# An antibody interface with a surface-adhesin protein E-like domain

The surface covered by this antibody Fv comprises several strands, their adjoining loops and part of a helix. It belongs to a surface-adhesin protein E-like domain-containing protein from Betaproteobacteria.

Target sequence: MKKLNLFLTLIFISSSVYAERIKIWESDTSEHFIKSDTVKYKGKLVTFWLLTNNYLPDESGHLSYKQKIEIDCSYDQLRMLAQIGYQQAMGSGTSTRFRKTYEEWAEITPESLGGELYKYLCTKKIK

Starting Fv: VH: QVQLQESGAGLVKPSETLSLTCGVAGGSISSAFWSWIRQPPGKGLEWIGEINASGYANYNPSLKSRVTISVDTSKSQFSLKLSSVTAADTAVYYCARRPLRERRTPEIDYWGQGTLVTVSS VL: DIQMTQSPSILSASVGDRVTITCRASQSIYRSLAWYQQKPGKAPTLVIYDASTLQSGVPSRFSGTESGTEFTLTISSLQPDDFATYYCQQLIANSYTFGQGTKLEIK

This is the structural model for those sequences.
Amino acid sequence: MKKLNLFLTLIFISSSVYAERIKIWESDTSEHFIKSDTVKYKGKLVTFWLLTNNYLPDESGHLSYKQKIEIDCSYDQLRMLAQIGYQQAMGSGTSTRFRKTYEEWAEITPESLGGELYKYLCTKKIK
Amino acid sequence: QVQLQESGAGLVKPSETLSLTCGVAGGSISSAFWSWIRQPPGKGLEWIGEINASGYANYNPSLKSRVTISVDTSKSQFSLKLSSVTAADTAVYYCARRPLRERRTPEIDYWGQGTLVTVSS
Amino acid sequence: DIQMTQSPSILSASVGDRVTITCRASQSIYRSLAWYQQKPGKAPTLVIYDASTLQSGVPSRFSGTESGTEFTLTISSLQPDDFATYYCQQLIANSYTFGQGTKLEIK
Repeated sequence: MKKLNLFLTLIFISSSVYAERIKIWESDTSEHFIKSDTVKYKGKLVTFWLLTNNYLPDESGHLSYKQKIEIDCSYDQLRMLAQIGYQQAMGSGTSTRFRKTYEEWAEITPESLGGELYKYLCTKKIK
Repeated sequence: QVQLQESGAGLVKPSETLSLTCGVAGGSISSAFWSWIRQPPGKGLEWIGEINASGYANYNPSLKSRVTISVDTSKSQFSLKLSSVTAADTAVYYCARRPLRERRTPEIDYWGQGTLVTVSS
Repeated sequence: DIQMTQSPSILSASVGDRVTITCRASQSIYRSLAWYQQKPGKAPTLVIYDASTLQSGVPSRFSGTESGTEFTLTISSLQPDDFATYYCQQLIANSYTFGQGTKLEIK
């Protein structure tokens, strides 16, 4: 009998000290996560992907969305650069890419998802 | 006041499925996420997972392949099943409430008294 | 996962002492941190949430602070009822990680 069969089941597993997703907001309909590995800074601008998981399918039949967002940390403004809807949770399954997105800057409202995104991405370096 | 009560078998054989139920009284089951947390004797707390009234669940990645959390809103109950148990699954199991707040700073505010489950032949 | 490193593991103190327990996160968790008290044979109870907000019914001698990734629980004048094990928990990632615990004992 050969005792070497376990070597083929040992796929390398890299573990990270950092969480892949940071839950930044929850509501009675959905949870919202920053995808940590997508966060990129260019001066006062930050871009990242936001993952939204709906508790139930929405009117379009989507259980999740990925949205590429840009925040201007200097002026407390955000805009959405891309949106993809998914039939399954966690950005899985059949998807629909939205062509038209909100490309103009909008003011970030306090006590909102946008406000929490700003606080986490623009002010987390305070101390 | 929200009150939580764990129930289920206190002894489970190795390789079998651990099954617990938590009854919820004194509050709406639809207003929160409902959590399972365990503590091996003499050791620290481990979060197992949570579920809301819609059946939306989140699980500890290290346990996800063996864990199912379910909710029965008509009975104001939620449940835990942990499959393929070993002695390492011996612990006090707590059910708990995480209130749904439209904020990013959640907390667990009510805990059941806990129930010891021993995995032994 | 976000690791929560709690120190000290055991803290010996006398009634009336000021004590501080520390919890350090492996990455930014902003303010998404809670503190729990657990007495032997009992369920944990919430002491502090949002890093520094005192839960209703908790004595004002308890306080929480944050600095970067470091969070502290302070008891300003230790009472007999305060000897227990204390846990921190992060609640920002999708797996809500606890610290290892600090047992606060009578000296």

All structures and binding effects here are predictions, and experiments might show otherwise. Binder residues are marked HC (heavy chain) or LC (light chain), and unmarked residues are the target's. Numbering is sequential along each chain and follows no antibody scheme.

## CDR-H2 and the charged strand residues

The first step is HC Y56->T, replacing a tyrosine that hydrogen-bonds to E31 and N53 and lies against Y55. In essence, the change leaves predicted binding as it was, and it is not kept. Threonine retains only the Y55 contact, which suggests that the hydrogen bonds add little.

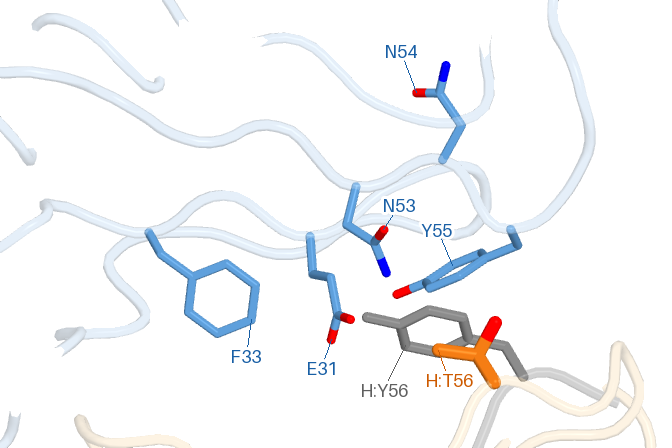
HC Y56->T beside target E31, N53 and Y55, with the old side chain gray, the new one orange and target residues blue. Throughout, dashed lines are the polar contacts of just the one model drawn; a bond that most other predictions lack is treated as absent in the text.

HC E50->Y/LC Y96->F alters residues that hold K23 by a salt bridge and a hydrogen bond, respectively. The pair decreases predicted affinity. HC Y50 hydrogen-bonds to K23 and E31, while LC F96 merely rests against K23. The lysine may prefer its more polar partners, though neither change is tested alone.

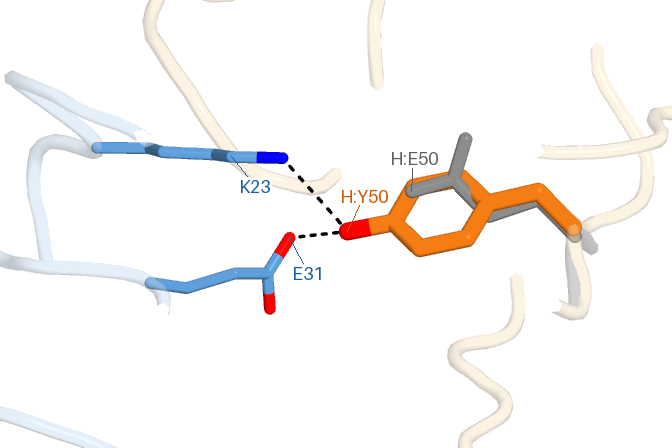
HC E50->Y with target K23 and E31.

## CDR-H3 and its neighbours along the strand

In HC R103->G/LC N94->G, the outgoing arginine only grazes W25, and the asparagine grazes R21 and F33. The prediction places this variant above the starting design, and it becomes the best design so far. HC E102 now meets W25 and LC Y30 meets Y120, although the HC E50 salt bridge to K23 is lost. Either glycine may help its loop settle against the target.

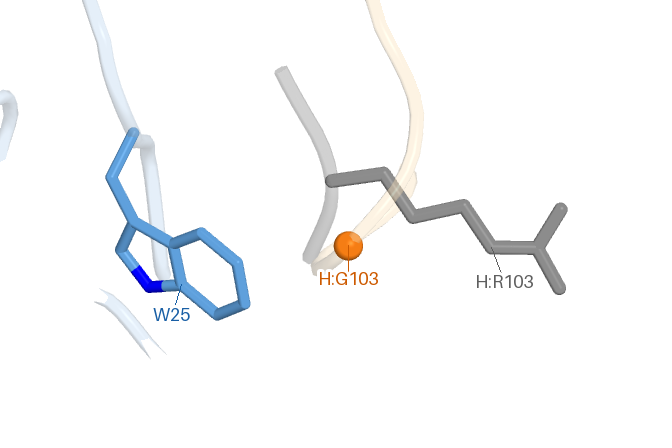
HC R103->G with target W25.

HC P106->R replaces a proline in light contact with K23 and E26. So edited, the binder is expected to bind more strongly, and the change is carried forward with both glycines. The arginine has no lasting target contact, but HC G103 gains a backbone hydrogen bond with E26, and HC R104 forms a salt bridge with E116 as LC Y30 releases E116 and Y120. Removing proline plausibly frees the loop to position these neighbours.

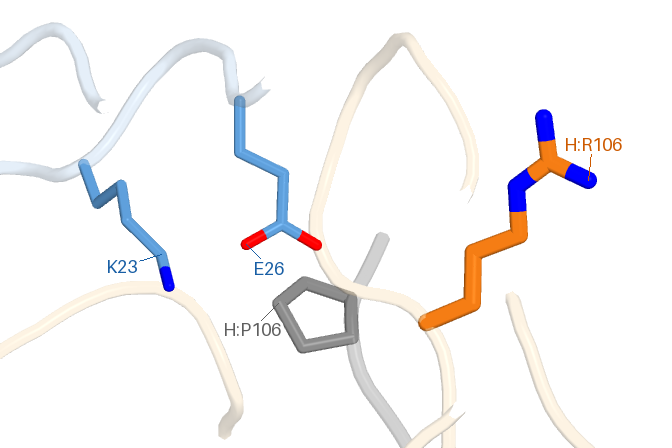
HC P106->R with target K23 and E26.

HC S54->N/HC G103->L changes a serine lying against L56 and the glycine bonded to E26. Relative to the best design so far, this makes a far poorer predicted binder. HC N54 touches Y55 and L56, but HC L103 loses the backbone bond and HC E102 leaves W25. The loop may have little room for a side chain at HC 103, although the asparagine could share the blame.

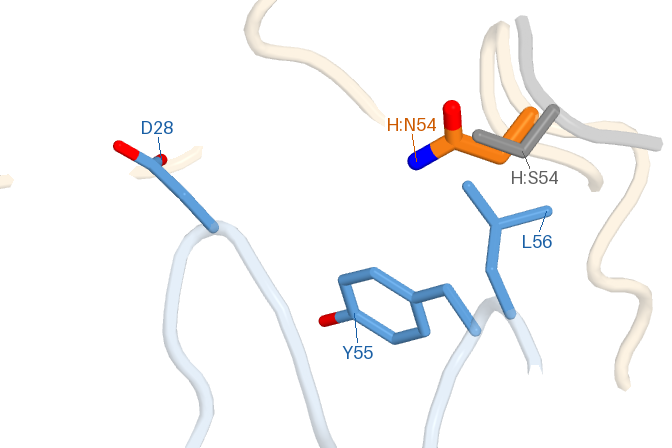
HC S54->N with target D28, Y55 and L56.

HC L100->V/LC S28->T concerns a leucine against E26 and S27 and a serine against Y120. Computed affinity stays level, and the pair is set aside. Both replacements preserve these contacts, with threonine also reaching K124, so these conservative exchanges seem to fit the existing space.

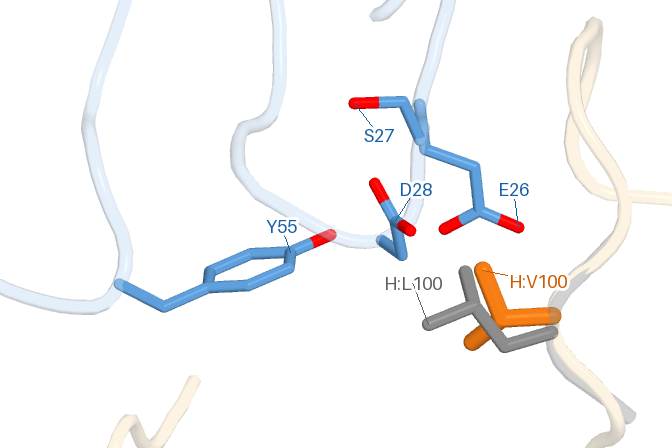
HC L100->V with target E26, S27 and D28.

HC Y56->H/HC L100->N revisits the tyrosine, now spanning E31 and N53 to Y55, and the leucine on E26 and S27. The net effect is to leave predicted binding unchanged. Histidine keeps E31 and Y55, while asparagine hydrogen-bonds to the S27 backbone. HC 100 apparently need not be hydrophobic on this polar patch.

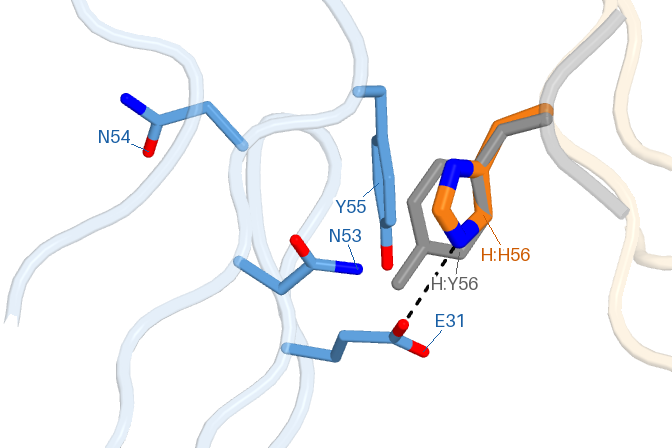
HC Y56->H with target E31, N53, N54 and Y55.

HC E102->V removes a glutamate that hydrogen-bonds to W25 and touches S27. The change does not alter modelled affinity. Valine keeps only S27, while HC R106 engages K23 and E26 in place of HC T105. The loop may compensate by redistributing its contacts.

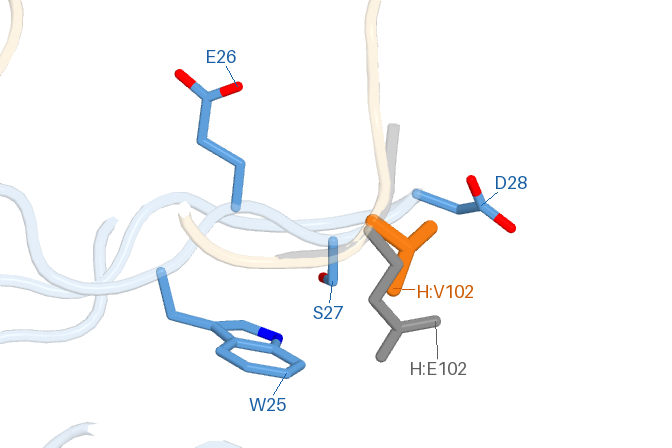
HC E102->V with target W25, E26, S27 and D28.

## CDR-L3, CDR-L1 and the heavy-chain loops

LC A93->F enlarges a residue that just brushes A19, R21 and I22. The prediction puts it level with the best design so far. The ring lies against R21 and I22, but the binder shifts and HC T105 loses its hydrogen bonds, so gains and losses may cancel.

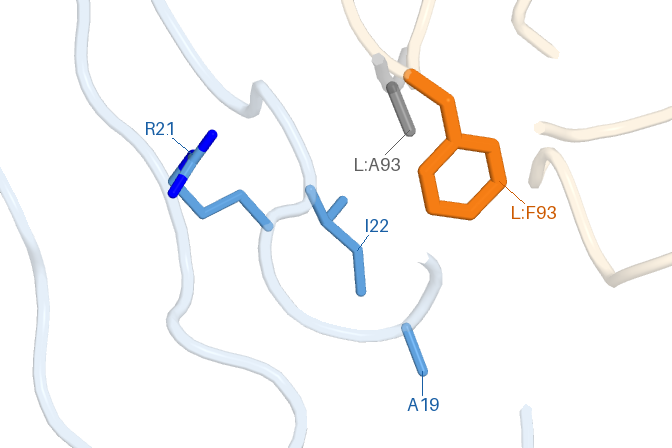
LC A93->F with target A19, R21 and I22.

HC Y56->T is now applied to the current design, again removing the tyrosine bonded to E31 and N53. The binder is predicted to hold the target about as strongly. Threonine once more touches only Y55, supporting the inference that the ring is dispensable.

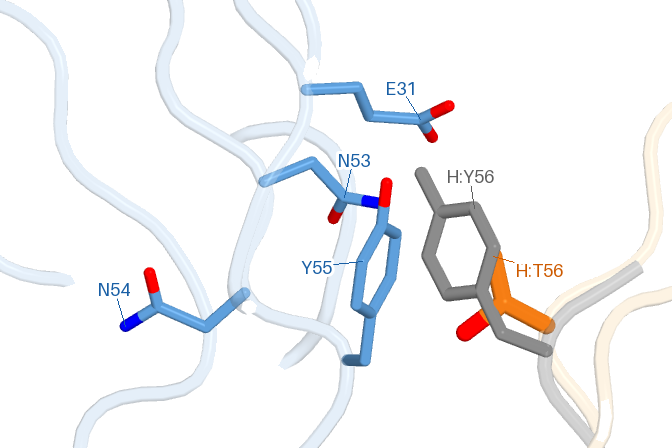
HC Y56->T with target E31, N53, N54 and Y55.

HC T105->F/LC Y30->F replaces a threonine hydrogen-bonded to K23 and E26 and a tyrosine resting on K119. The result is a poorer predicted binder. HC F105 lies against K23 and I24, and LC F30 adds Y120, which LC I92 no longer touches. Other variants lose the threonine's bonds without penalty, so the added bulk or rearranged helix contacts are likelier causes.

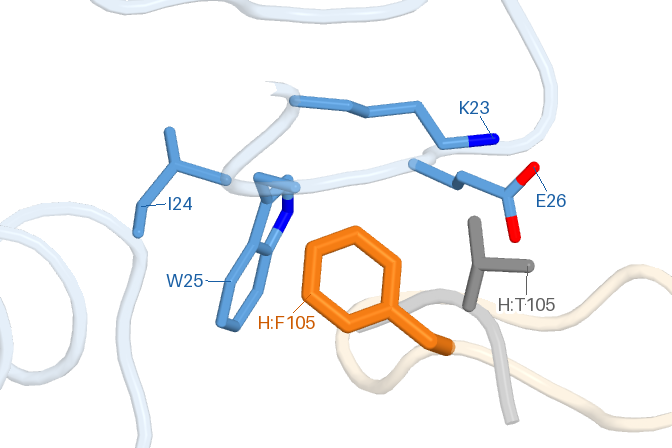
HC T105->F with target K23, I24, W25 and E26.

HC Y56->F/HC A57->T removes the hydroxyl that bonds to E31 and N53 and changes an alanine with no stable target contact. Predicted affinity stays level. Phenylalanine still covers E31, N53 and Y55, and threonine remains unengaged, so the hydroxyl again appears optional.

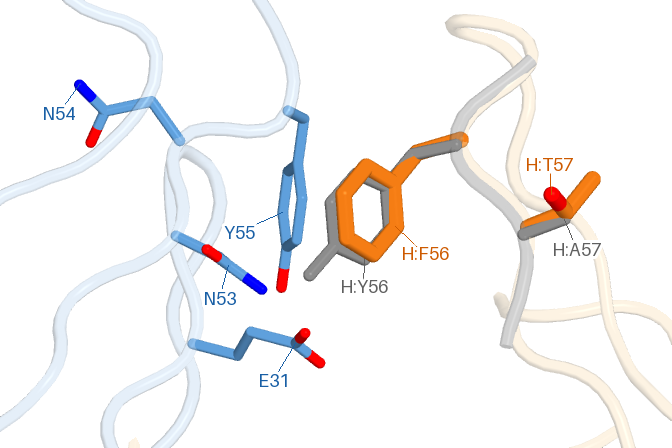
HC Y56->F/HC A57->T with target E31, N53, N54 and Y55.

HC S54->G/HC R98->K alters the serine on L56 and an arginine salt-bridged to E26. Together they reduce predicted binding. Lysine keeps the salt bridge, whereas glycine gives up L56. The cost could lie in that loss, a looser CDR-H2 or the different geometry of lysine.

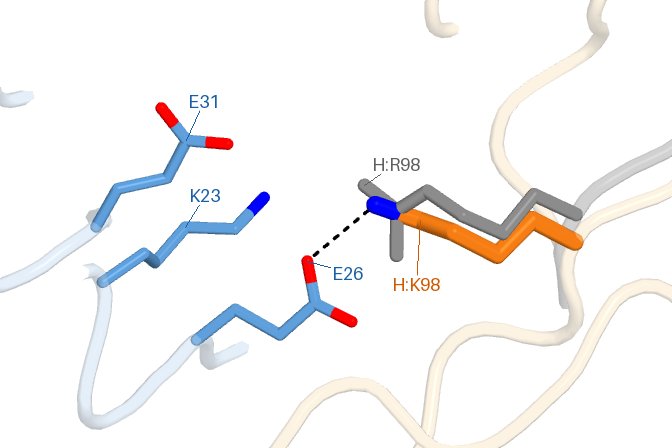
HC R98->K with target K23, E26 and E31.

In HC N52->Y/LC I92->L, the original asparagine scarcely reaches Y55, while the isoleucine sits against I22 and Y120 and pairs its backbone with K23. Predicted affinity decreases sharply. The variant cannot be placed reliably on the target, so its contacts offer no explanation, and either change could be responsible.

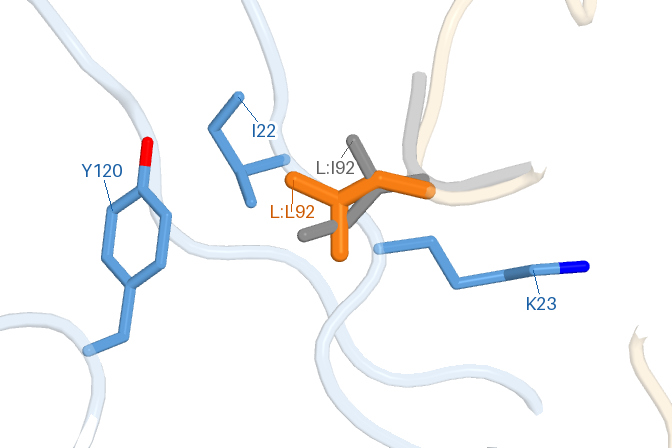
LC I92->L laid onto the earlier design's pose, with target I22, K23 and Y120.

## The helix and the flanking target loops

HC R104->N/LC Q27->I replaces the arginine paired with E116 and a glutamine bonded to the A19 backbone. The variant is computed to be on a par with the best design so far. Asparagine hydrogen-bonds to E116 and touches I24, while isoleucine loses A19. New contacts from HC R106 to K23 and E26 may offset the losses.

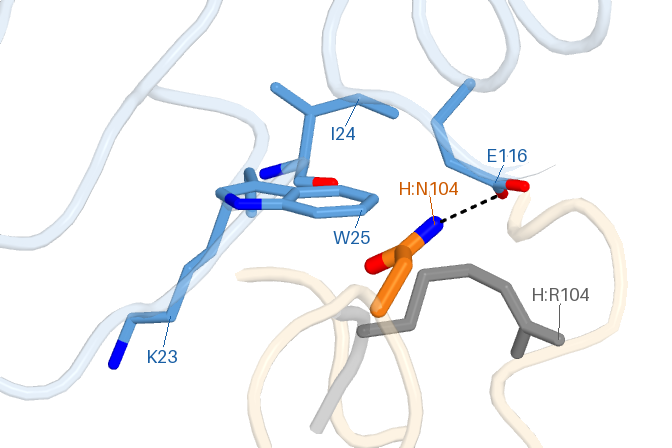
HC R104->N with target K23, I24, W25 and E116.

HC Y56->A/HC N58->V changes residues that both hydrogen-bond to E31. This binder is expected to bind less strongly. Alanine touches only Y55, and valine finds no steady partner. Since threonine and phenylalanine are tolerated at HC 56, E31 may need a remaining partner in this loop, although alanine's small size could also matter.

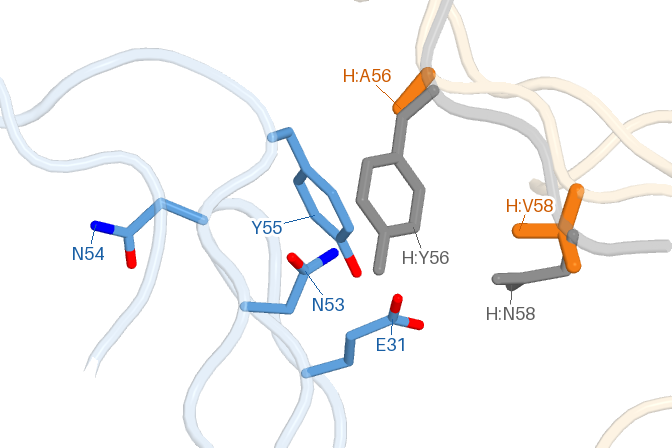
HC Y56->A/HC N58->V with target E31, N53, N54 and Y55.

## The interface as a whole

The best design overall carries HC R103->G/HC P106->R/LC N94->G. Its interface is modelled with confidence, and it is predicted to bind far better than the starting Fv.

Final Fv: VH: QVQLQESGAGLVKPSETLSLTCGVAGGSISSAFWSWIRQPPGKGLEWIGEINASGYANYNPSLKSRVTISVDTSKSQFSLKLSSVTAADTAVYYCARRPLREGRTREIDYWGQGTLVTVSS VL: DIQMTQSPSILSASVGDRVTITCRASQSIYRSLAWYQQKPGKAPTLVIYDASTLQSGVPSRFSGTESGTEFTLTISSLQPDDFATYYCQQLIAGSYTFGQGTKLEIK

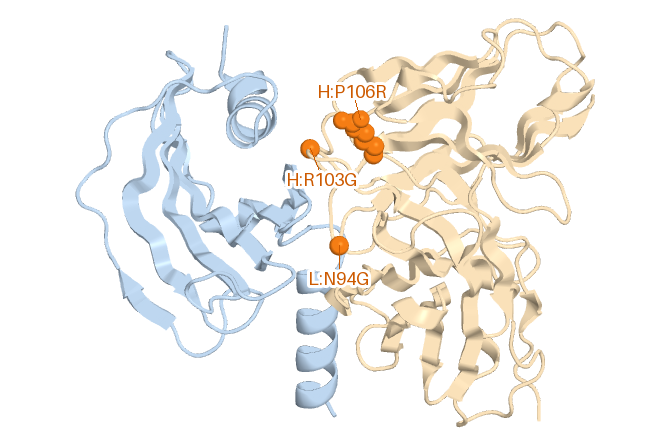
The final complex, with the target pale blue, the binder pale orange and side chains that differ from the start as orange spheres.

The predictions favor a CDR-H3 able to lie along the K23 to E26 strand, with glycine at HC 103 and arginine rather than proline at HC 106. Only the latter is tested alone, as the glycine arrives together with LC G94. Polar partners accompany the target's charges: HC R98 for E26, LC Y96 and HC T105 for K23, HC N58 for E31, and arginine or asparagine at HC 104 for E116. LC I92 supplies hydrophobic contact with I22 and Y120, while HC F33 and the small HC S54 cover Y55 and L56.

HC 56, HC 100, HC 102 and LC 93 accept other side chains without predicted gain. The evidence on what to avoid comes entirely from paired changes. It weighs most heavily against HC S54->N/HC G103->L and HC N52->Y/LC I92->L, and also against new aromatic substitutions around K23, stripping E31 of its CDR-H2 hydrogen bonds, and combining HC G54 with HC K98.